# Mutating a nanobody against a YgiT-type zinc finger protein

The nanobody covers a largely nonpolar patch on a YgiT-type zinc finger protein from Nocardioides. Aromatic rings, prolines and a valine form most of this surface, with two glutamates to one side.

The target, possibly one domain of the protein: MADVGEFPCVECGSSAVEVLRPHAVDRHGKLVVIRDVPMYECGSCGEVYLTPAVMKELDALVARLIAGGADEAIVHYQAA

The starting nanobody (VHH), 112 residues long: EVQLVESGGGLVQAGGSLRLSCVASGIDLSLYLLAWYRQPPGNERDWVATIYRDRTNYADSVKGRFTVSRDNAKNTLYLQMNSLEPEDTATYYCWDAFDNIWGQGTLVTVSS

Folding the sequences together gives this model.
Amino acid sequence: MADVGEFPCVECGSSAVEVLRPHAVDRHGKLVVIRDVPMYECGSCGEVYLTPAVMKELDALVARLIAGGADEAIVHYQAA
Amino acid sequence: EVQLVESGGGLVQAGGSLRLSCVASGIDLSLYLLAWYRQPPGNERDWVATIYRDRTNYADSVKGRFTVSRDNAKNTLYLQMNSLEPEDTATYYCWDAFDNIWGQGTLVTVSS
């Protein structure tokens, strides 16, 4: 039965559960690593899933850091 | 507000086919993890199929007989069910895993 915070993995059918993981973006030769990103991860095969809301926040954060002149940055995820 | 509405259920003889639809509002289905579940009479909901982006997976009991697909222009999820058997009798639900939203269900009855 599906439960809040988990779902069947599309690759192997095991449970994907909520985790916090780093997410790295290399854009136009600039590297941004965002830590503590909420995502889902399959405990069996390691497949990861990002929700559209989290992806939108990540895109906005990366754009701000690059516009601010960062060539490399390591930051923590913060929902706007 | 996210809403899912299933349709296409009905009575069908064993060996027959049905296509279920799940129309979504409030989300872009192409970006979400969606699943079909079914609840046989007097039993718990069982997973049937999952679709995420261009990937799909199926419960062993339906592999080769059921196909999940999506029409992005209509924001609609489909479940094509072929070679139906009486054990496929259930209320079928679509599920938005990221929001934990269920549709109301559509009843499929397969007669022998």

Numbering runs sequentially along each chain, not by an antibody scheme. Nothing here is measured: the structures are computed, and the effects on binding are a model's presumably reasonable guesses. Each step mutates the nanobody that is best so far, the current lead, and is compared with it.

## Step 1: N57→D

What happens when CDR2 position 57 takes a negative charge?

Prediction: N57→D gives a poorer predicted binder. N57 rests against target V10, while the variant cannot be placed reliably. Repulsion from nearby target E11 is one possible cause.

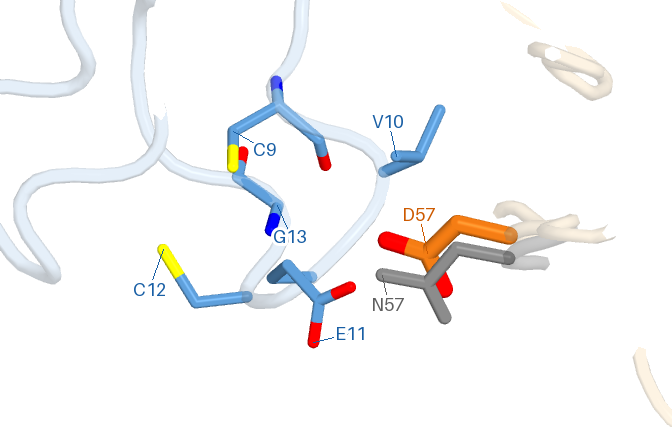
N57→D beside target V10 and E11, with the old side chain in gray, the new one in orange and target residues in blue. In every panel, a dashed line is a polar contact in that particular model; a bond that most other predictions lack is treated as absent in the text.

## Step 2: F98→P

What does proline do in place of the CDR3 phenylalanine?

Prediction: With F98→P, the nanobody is a far poorer predicted binder. F98 nestles among target F7, Y40, Y49, T51 and P52, and without it the model finds no convincing pose. Proline probably fills too little of that space, and it also constrains the backbone.

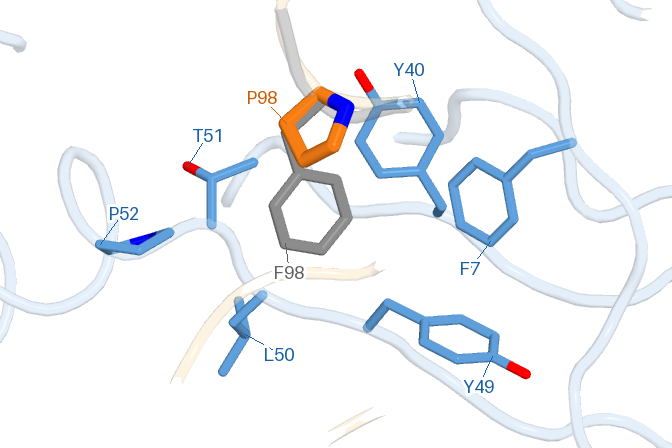
F98→P, laid onto the earlier design's pose, with target F7, Y40, Y49, T51 and P52.

## Step 3: T50→N and R55→Y

How do two CDR2 mutations fare together?

Prediction: T50→N with R55→Y makes a far poorer predicted binder. Both original residues touch target V10, and R55 forms salt bridges with target E11 and E47. The variant has no dependable pose. Tyrosine cannot supply the positive charge and asparagine is more polar than threonine, but their effects cannot be separated.

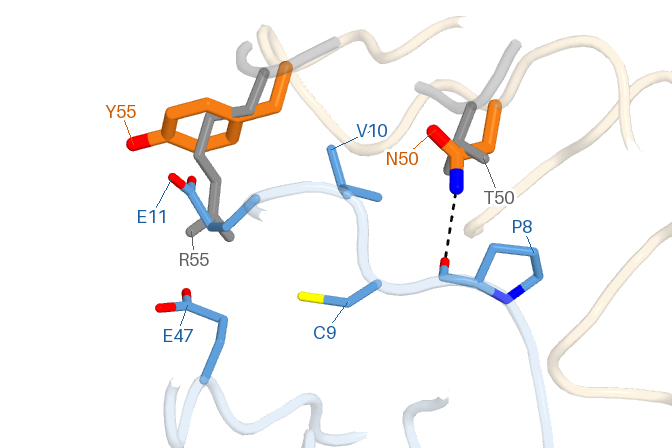
T50→N and R55→Y near target P8, V10, E11 and E47.

## Step 4: N57→S

What about a small, neutral side chain at position 57?

Prediction: N57→S yields a poorer predicted binder. Serine touches target V10 as asparagine does, so the contacts leave the drop unexplained. Evidently a replacement here can fall short without being negatively charged.

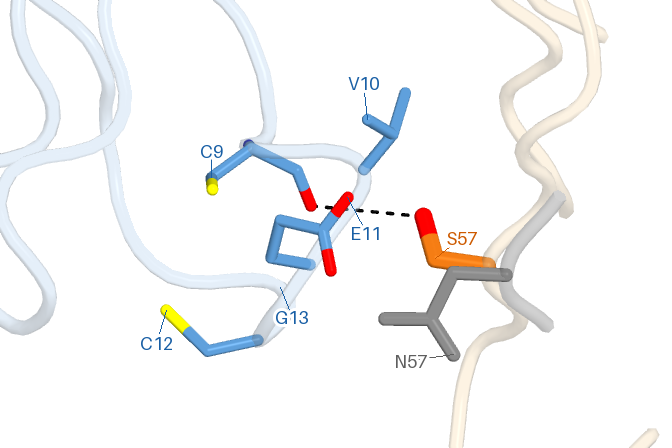
N57→S alongside target V10, E11 and C12.

## Step 5: L31→Q

How does a polar residue do at CDR1 position 31?

Prediction: L31→Q is about as good a predicted binder as the current lead, which stays in place. Leucine lies against target P52, whereas glutamine only grazes it. That nonpolar contact appears to contribute little.

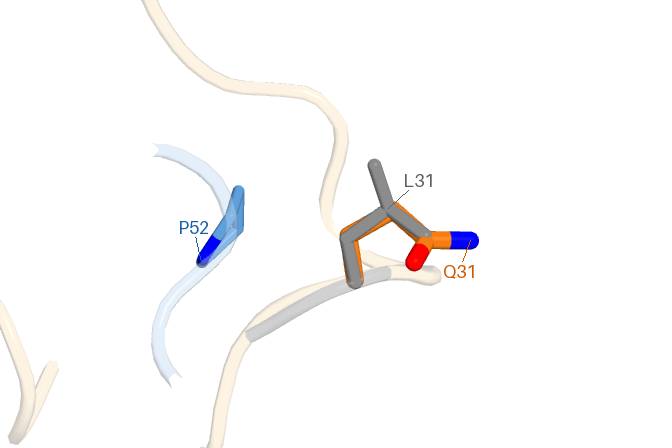
L31→Q next to target P52.

## Step 6: F98→I

What follows when position 98 receives a branched hydrophobic side chain?

Prediction: A far poorer predicted binder results from F98→I. The ring's packing against target F7, Y40, Y49, T51 and P52 gives way to an uncertain pose. Isoleucine is nonpolar but shorter and not flat, which suggests that size and shape matter.

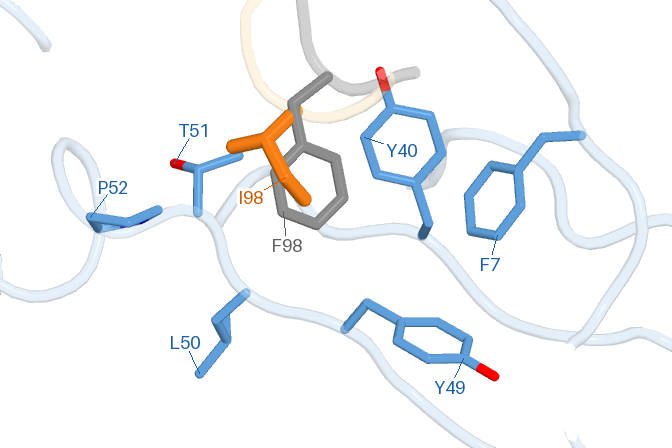
F98→I among target F7, Y40, Y49, T51 and P52.

## Step 7: Y52→F

What is the effect of removing a hydroxyl group in CDR2?

Prediction: Y52→F is a better predicted binder and becomes the current lead. Both rings sit against target V10 and Y49, so the contacts do not reveal the cause. Phenylalanine may suit these neighbors because it has no hydroxyl to strip of water.

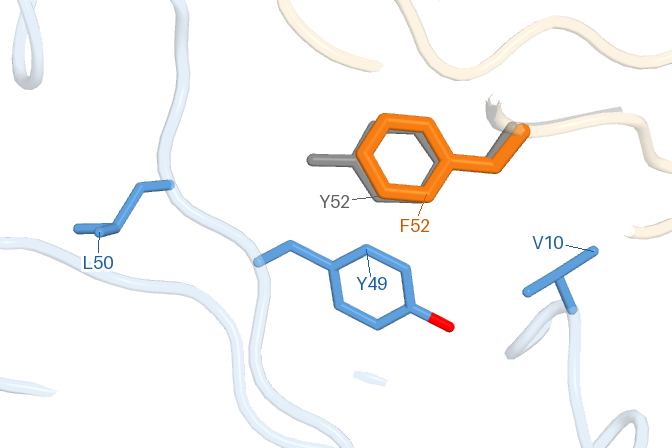
Y52→F beside target V10, Y49 and L50.

## Step 8: F98→L

How does leucine compare with phenylalanine at position 98?

Prediction: F98→L leaves a far poorer predicted binder. The model cannot settle on a pose, whereas F98 lodges against target F7, Y40, Y49, T51 and P52. Leucine branches farther from the backbone than isoleucine and also fares badly, pointing to the missing ring as the likely cause.

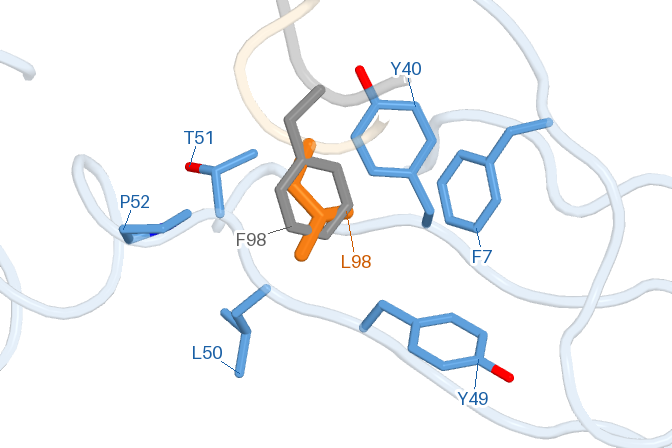
F98→L with target F7, Y40, Y49, T51 and P52.

## Step 9: T50→M

What does a longer, flexible side chain do at position 50?

Prediction: The T50→M variant is a poorer predicted binder. Methionine keeps threonine's contact with target V10 and also reaches P8. Elsewhere, binder L33 picks up target V10, binder R45 meets target M1, and binder N57 hydrogen-bonds to the V10 backbone.

However, binder R55 and N57 stop packing against V10, and binder F98 loses target Y40. The extra bulk seems to shift the interface, and the new contacts do not compensate.

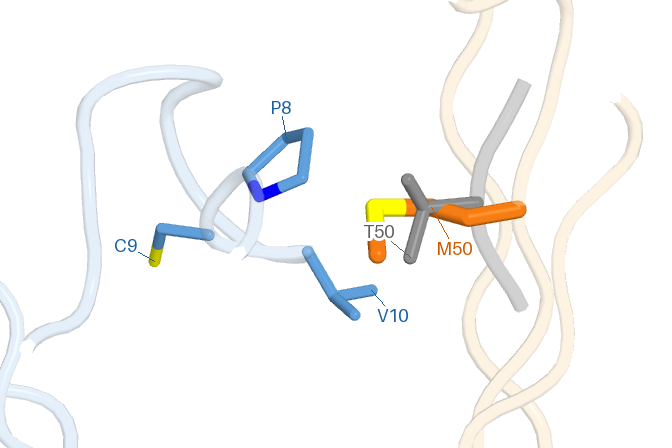
T50→M near target P8, C9 and V10.

## Step 10: I51→Y and A97→P

What comes of pairing a CDR2 tyrosine with a CDR3 proline?

Prediction: Together, I51→Y and A97→P give a better predicted binder, and both enter the current lead. Position 51 only brushes target V10 before and after, and position 97 stays against target F7. Binder W47 gains a contact with target G13, and binder T50 gains a hydrogen bond to the backbone of target P8.

Proline might steady CDR3 beside F98, but neither mutation is tested alone, so neither can take the credit.

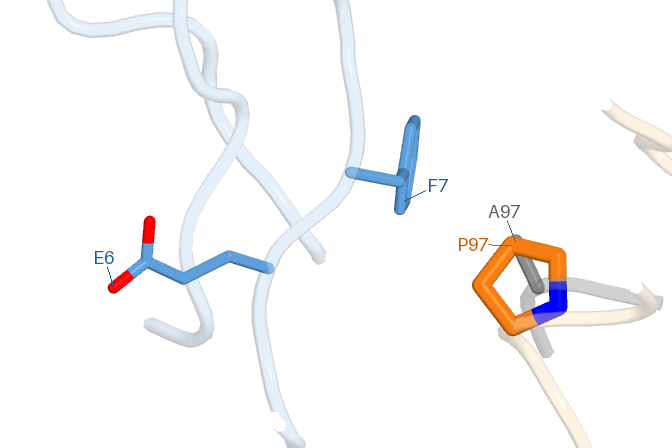
A97→P beside target E6 and F7.

## Step 11: F98→I

How does isoleucine fare at position 98 with proline now next door?

Prediction: F98→I again produces a far poorer predicted binder. In the current lead, F98 touches target F7, Y40, T51 and P52, while the variant has no trustworthy placement. The mutations adopted so far apparently cannot make up for the ring.

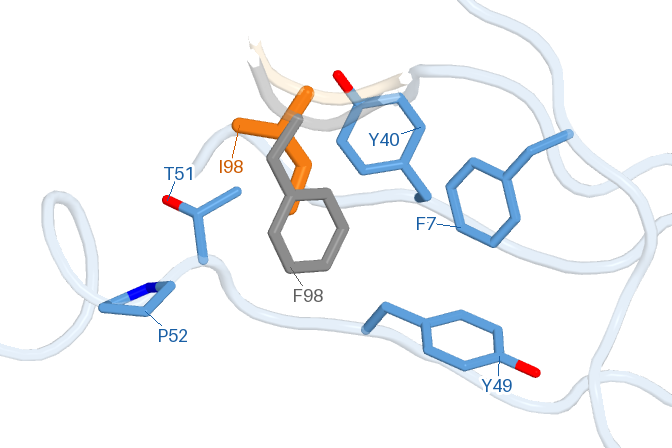
F98→I surrounded by target F7, Y40, Y49, T51 and P52.

## Step 12: Y32→F

What happens when the CDR1 tyrosine loses its hydroxyl?

Prediction: Y32→F leaves predicted binding essentially unchanged and is not kept. Either ring leans on target P52, a common pairing of aromatic and proline rings that seems not to need the hydroxyl.

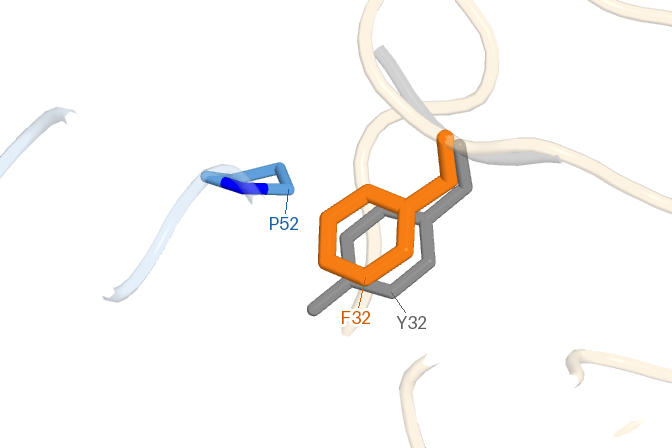
Y32→F next to target P52.

## Step 13: Y32→W

And a larger ring at the same position?

Prediction: Y32→W makes neither a better nor a poorer predicted binder, so tyrosine stays. Tryptophan keeps the contact with target P52 and finds no new partner. This spot appears to accept different aromatics without rewarding size.

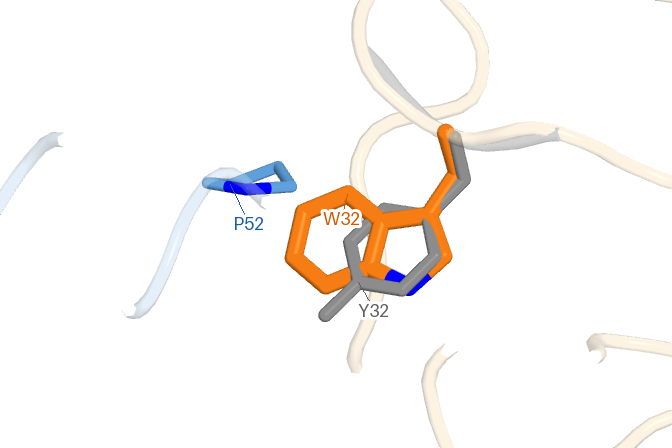
Y32→W next to target P52.

## Step 14: W95→V and F98→G

What if two CDR3 aromatics are replaced at once?

Prediction: Combining W95→V and F98→G gives a far poorer predicted binder. W95 lies against target A2 and F7, and F98 against F7, Y40, T51 and P52. No reliable pose emerges with valine and glycine, which offer much less nonpolar surface. Replacing F98 is already costly alone, so the share due to W95 is unknown.

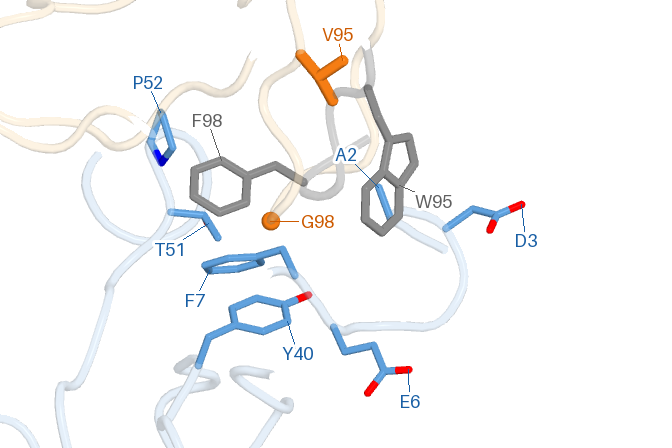
W95→V and F98→G near target A2, F7, Y40, T51 and P52.

## Step 15: L33→V

How does a shorter hydrophobic residue do at CDR1 position 33?

Prediction: L33→V makes a better predicted binder and joins the current lead. Like leucine, valine touches target F7 and Y49. Binder L31 regains its contact with target P52, while binder W47 loses target G13. The compact side chain may let the surfaces settle together more comfortably, though the contacts do not establish this.

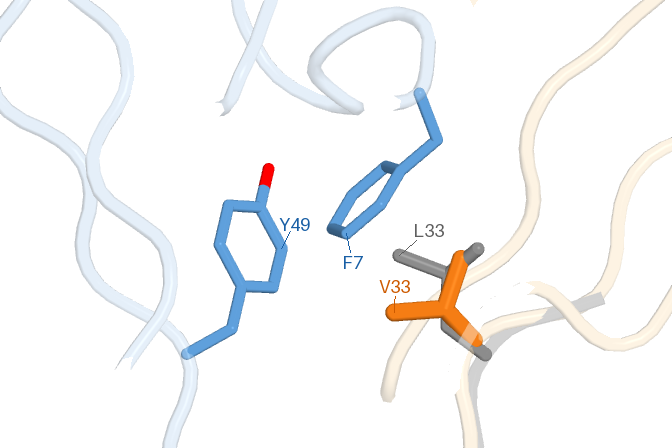
L33→V beside target F7 and Y49.

## Step 16: D99→N

What does neutralizing the CDR3 aspartate do?

Prediction: D99→N is a comparable predicted binder and is not adopted. Neither residue touches the target consistently, which probably explains why the charge makes little difference.

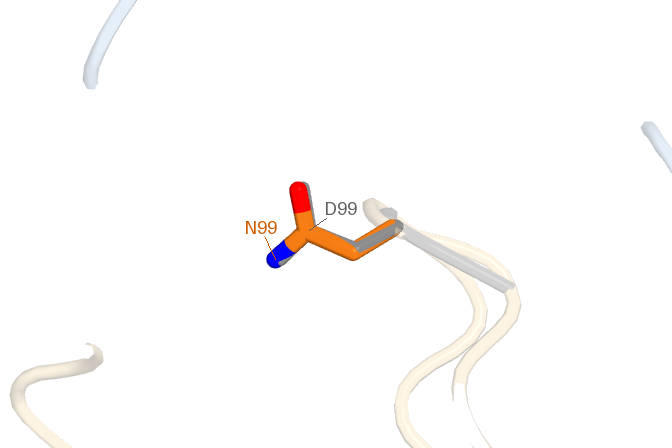
D99→N, with no target residue close enough to be drawn.

## Step 17: T50→W

What is the effect of a large aromatic at position 50?

Prediction: T50→W turns the nanobody into a far poorer predicted binder. Threonine fits against target P8 and V10 and hydrogen-bonds to the P8 backbone, whereas the variant's placement is uncertain. As with methionine, the likely trouble is too much bulk in a tight space.

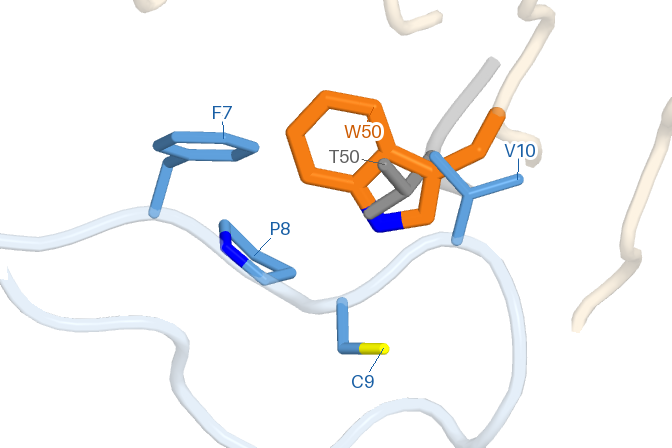
T50→W near target F7, P8, C9 and V10.

## Step 18: N57→R

How does a long, positive side chain fare at position 57?

Prediction: With N57→R, predicted binding is much the same, and the current lead keeps asparagine. Arginine retains the contact with target V10, adds C12 and hydrogen-bonds to the backbone of target E11. The cost of ordering such a flexible side chain may offset these additions.

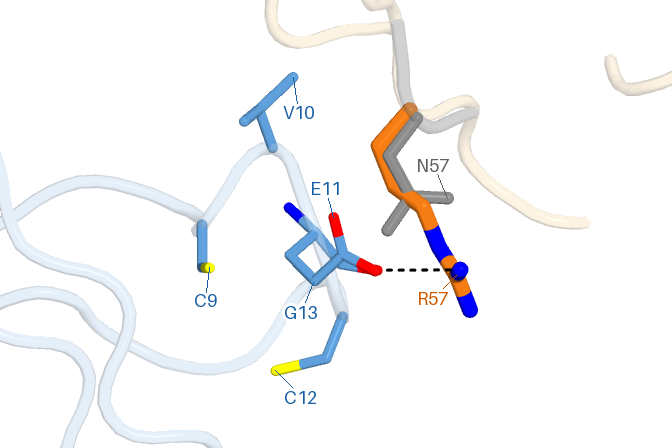
N57→R alongside target V10, E11 and C12.

## The best design

The lead from step 15 is the best overall, carrying L33→V, I51→Y, Y52→F and A97→P. It is a far better predicted binder than the starting nanobody, and its interface is modelled with confidence.

Its sequence: EVQLVESGGGLVQAGGSLRLSCVASGIDLSLYVLAWYRQPPGNERDWVATYFRDRTNYADSVKGRFTVSRDNAKNTLYLQMNSLEPEDTATYYCWDPFDNIWGQGTLVTVSS

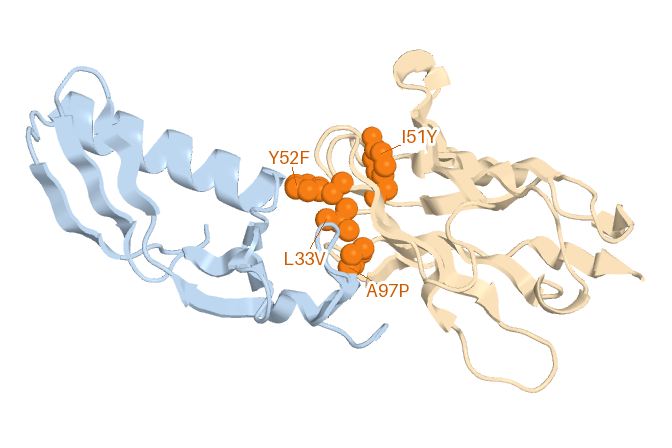
The whole final complex, with the target in pale blue, the binder in pale orange and side chains that differ from the start as orange spheres.

## What does this target want from a binder?

Above all, the predictions favor phenylalanine at binder position 98, among target F7, Y40, Y49, T51 and P52. Proline, isoleucine and leucine are poor substitutes, and other aromatics are untested. Binder V33, W95 and P97 add nonpolar cover around target F7, with valine preferred to leucine at 33. P97 is supported only together with Y51.

Around target P8 and V10, the predictions favor a small threonine at binder position 50, hydrogen-bonded to the target backbone, and phenylalanine over tyrosine at 52. Binder R55 complements target E11 and E47, although its own contribution is never isolated. Binder position 57 does about equally well with asparagine or arginine. Framework residues Y37, W47 and W102 extend the interface over target A2 and P8.

Binder positions 31, 32 and 99 tolerate the replacements tried. The predictions argue against removing the ring at 98, adding bulk at 50, or placing aspartate or serine at 57. On this surface, a close fit appears to count for more than additional contacts.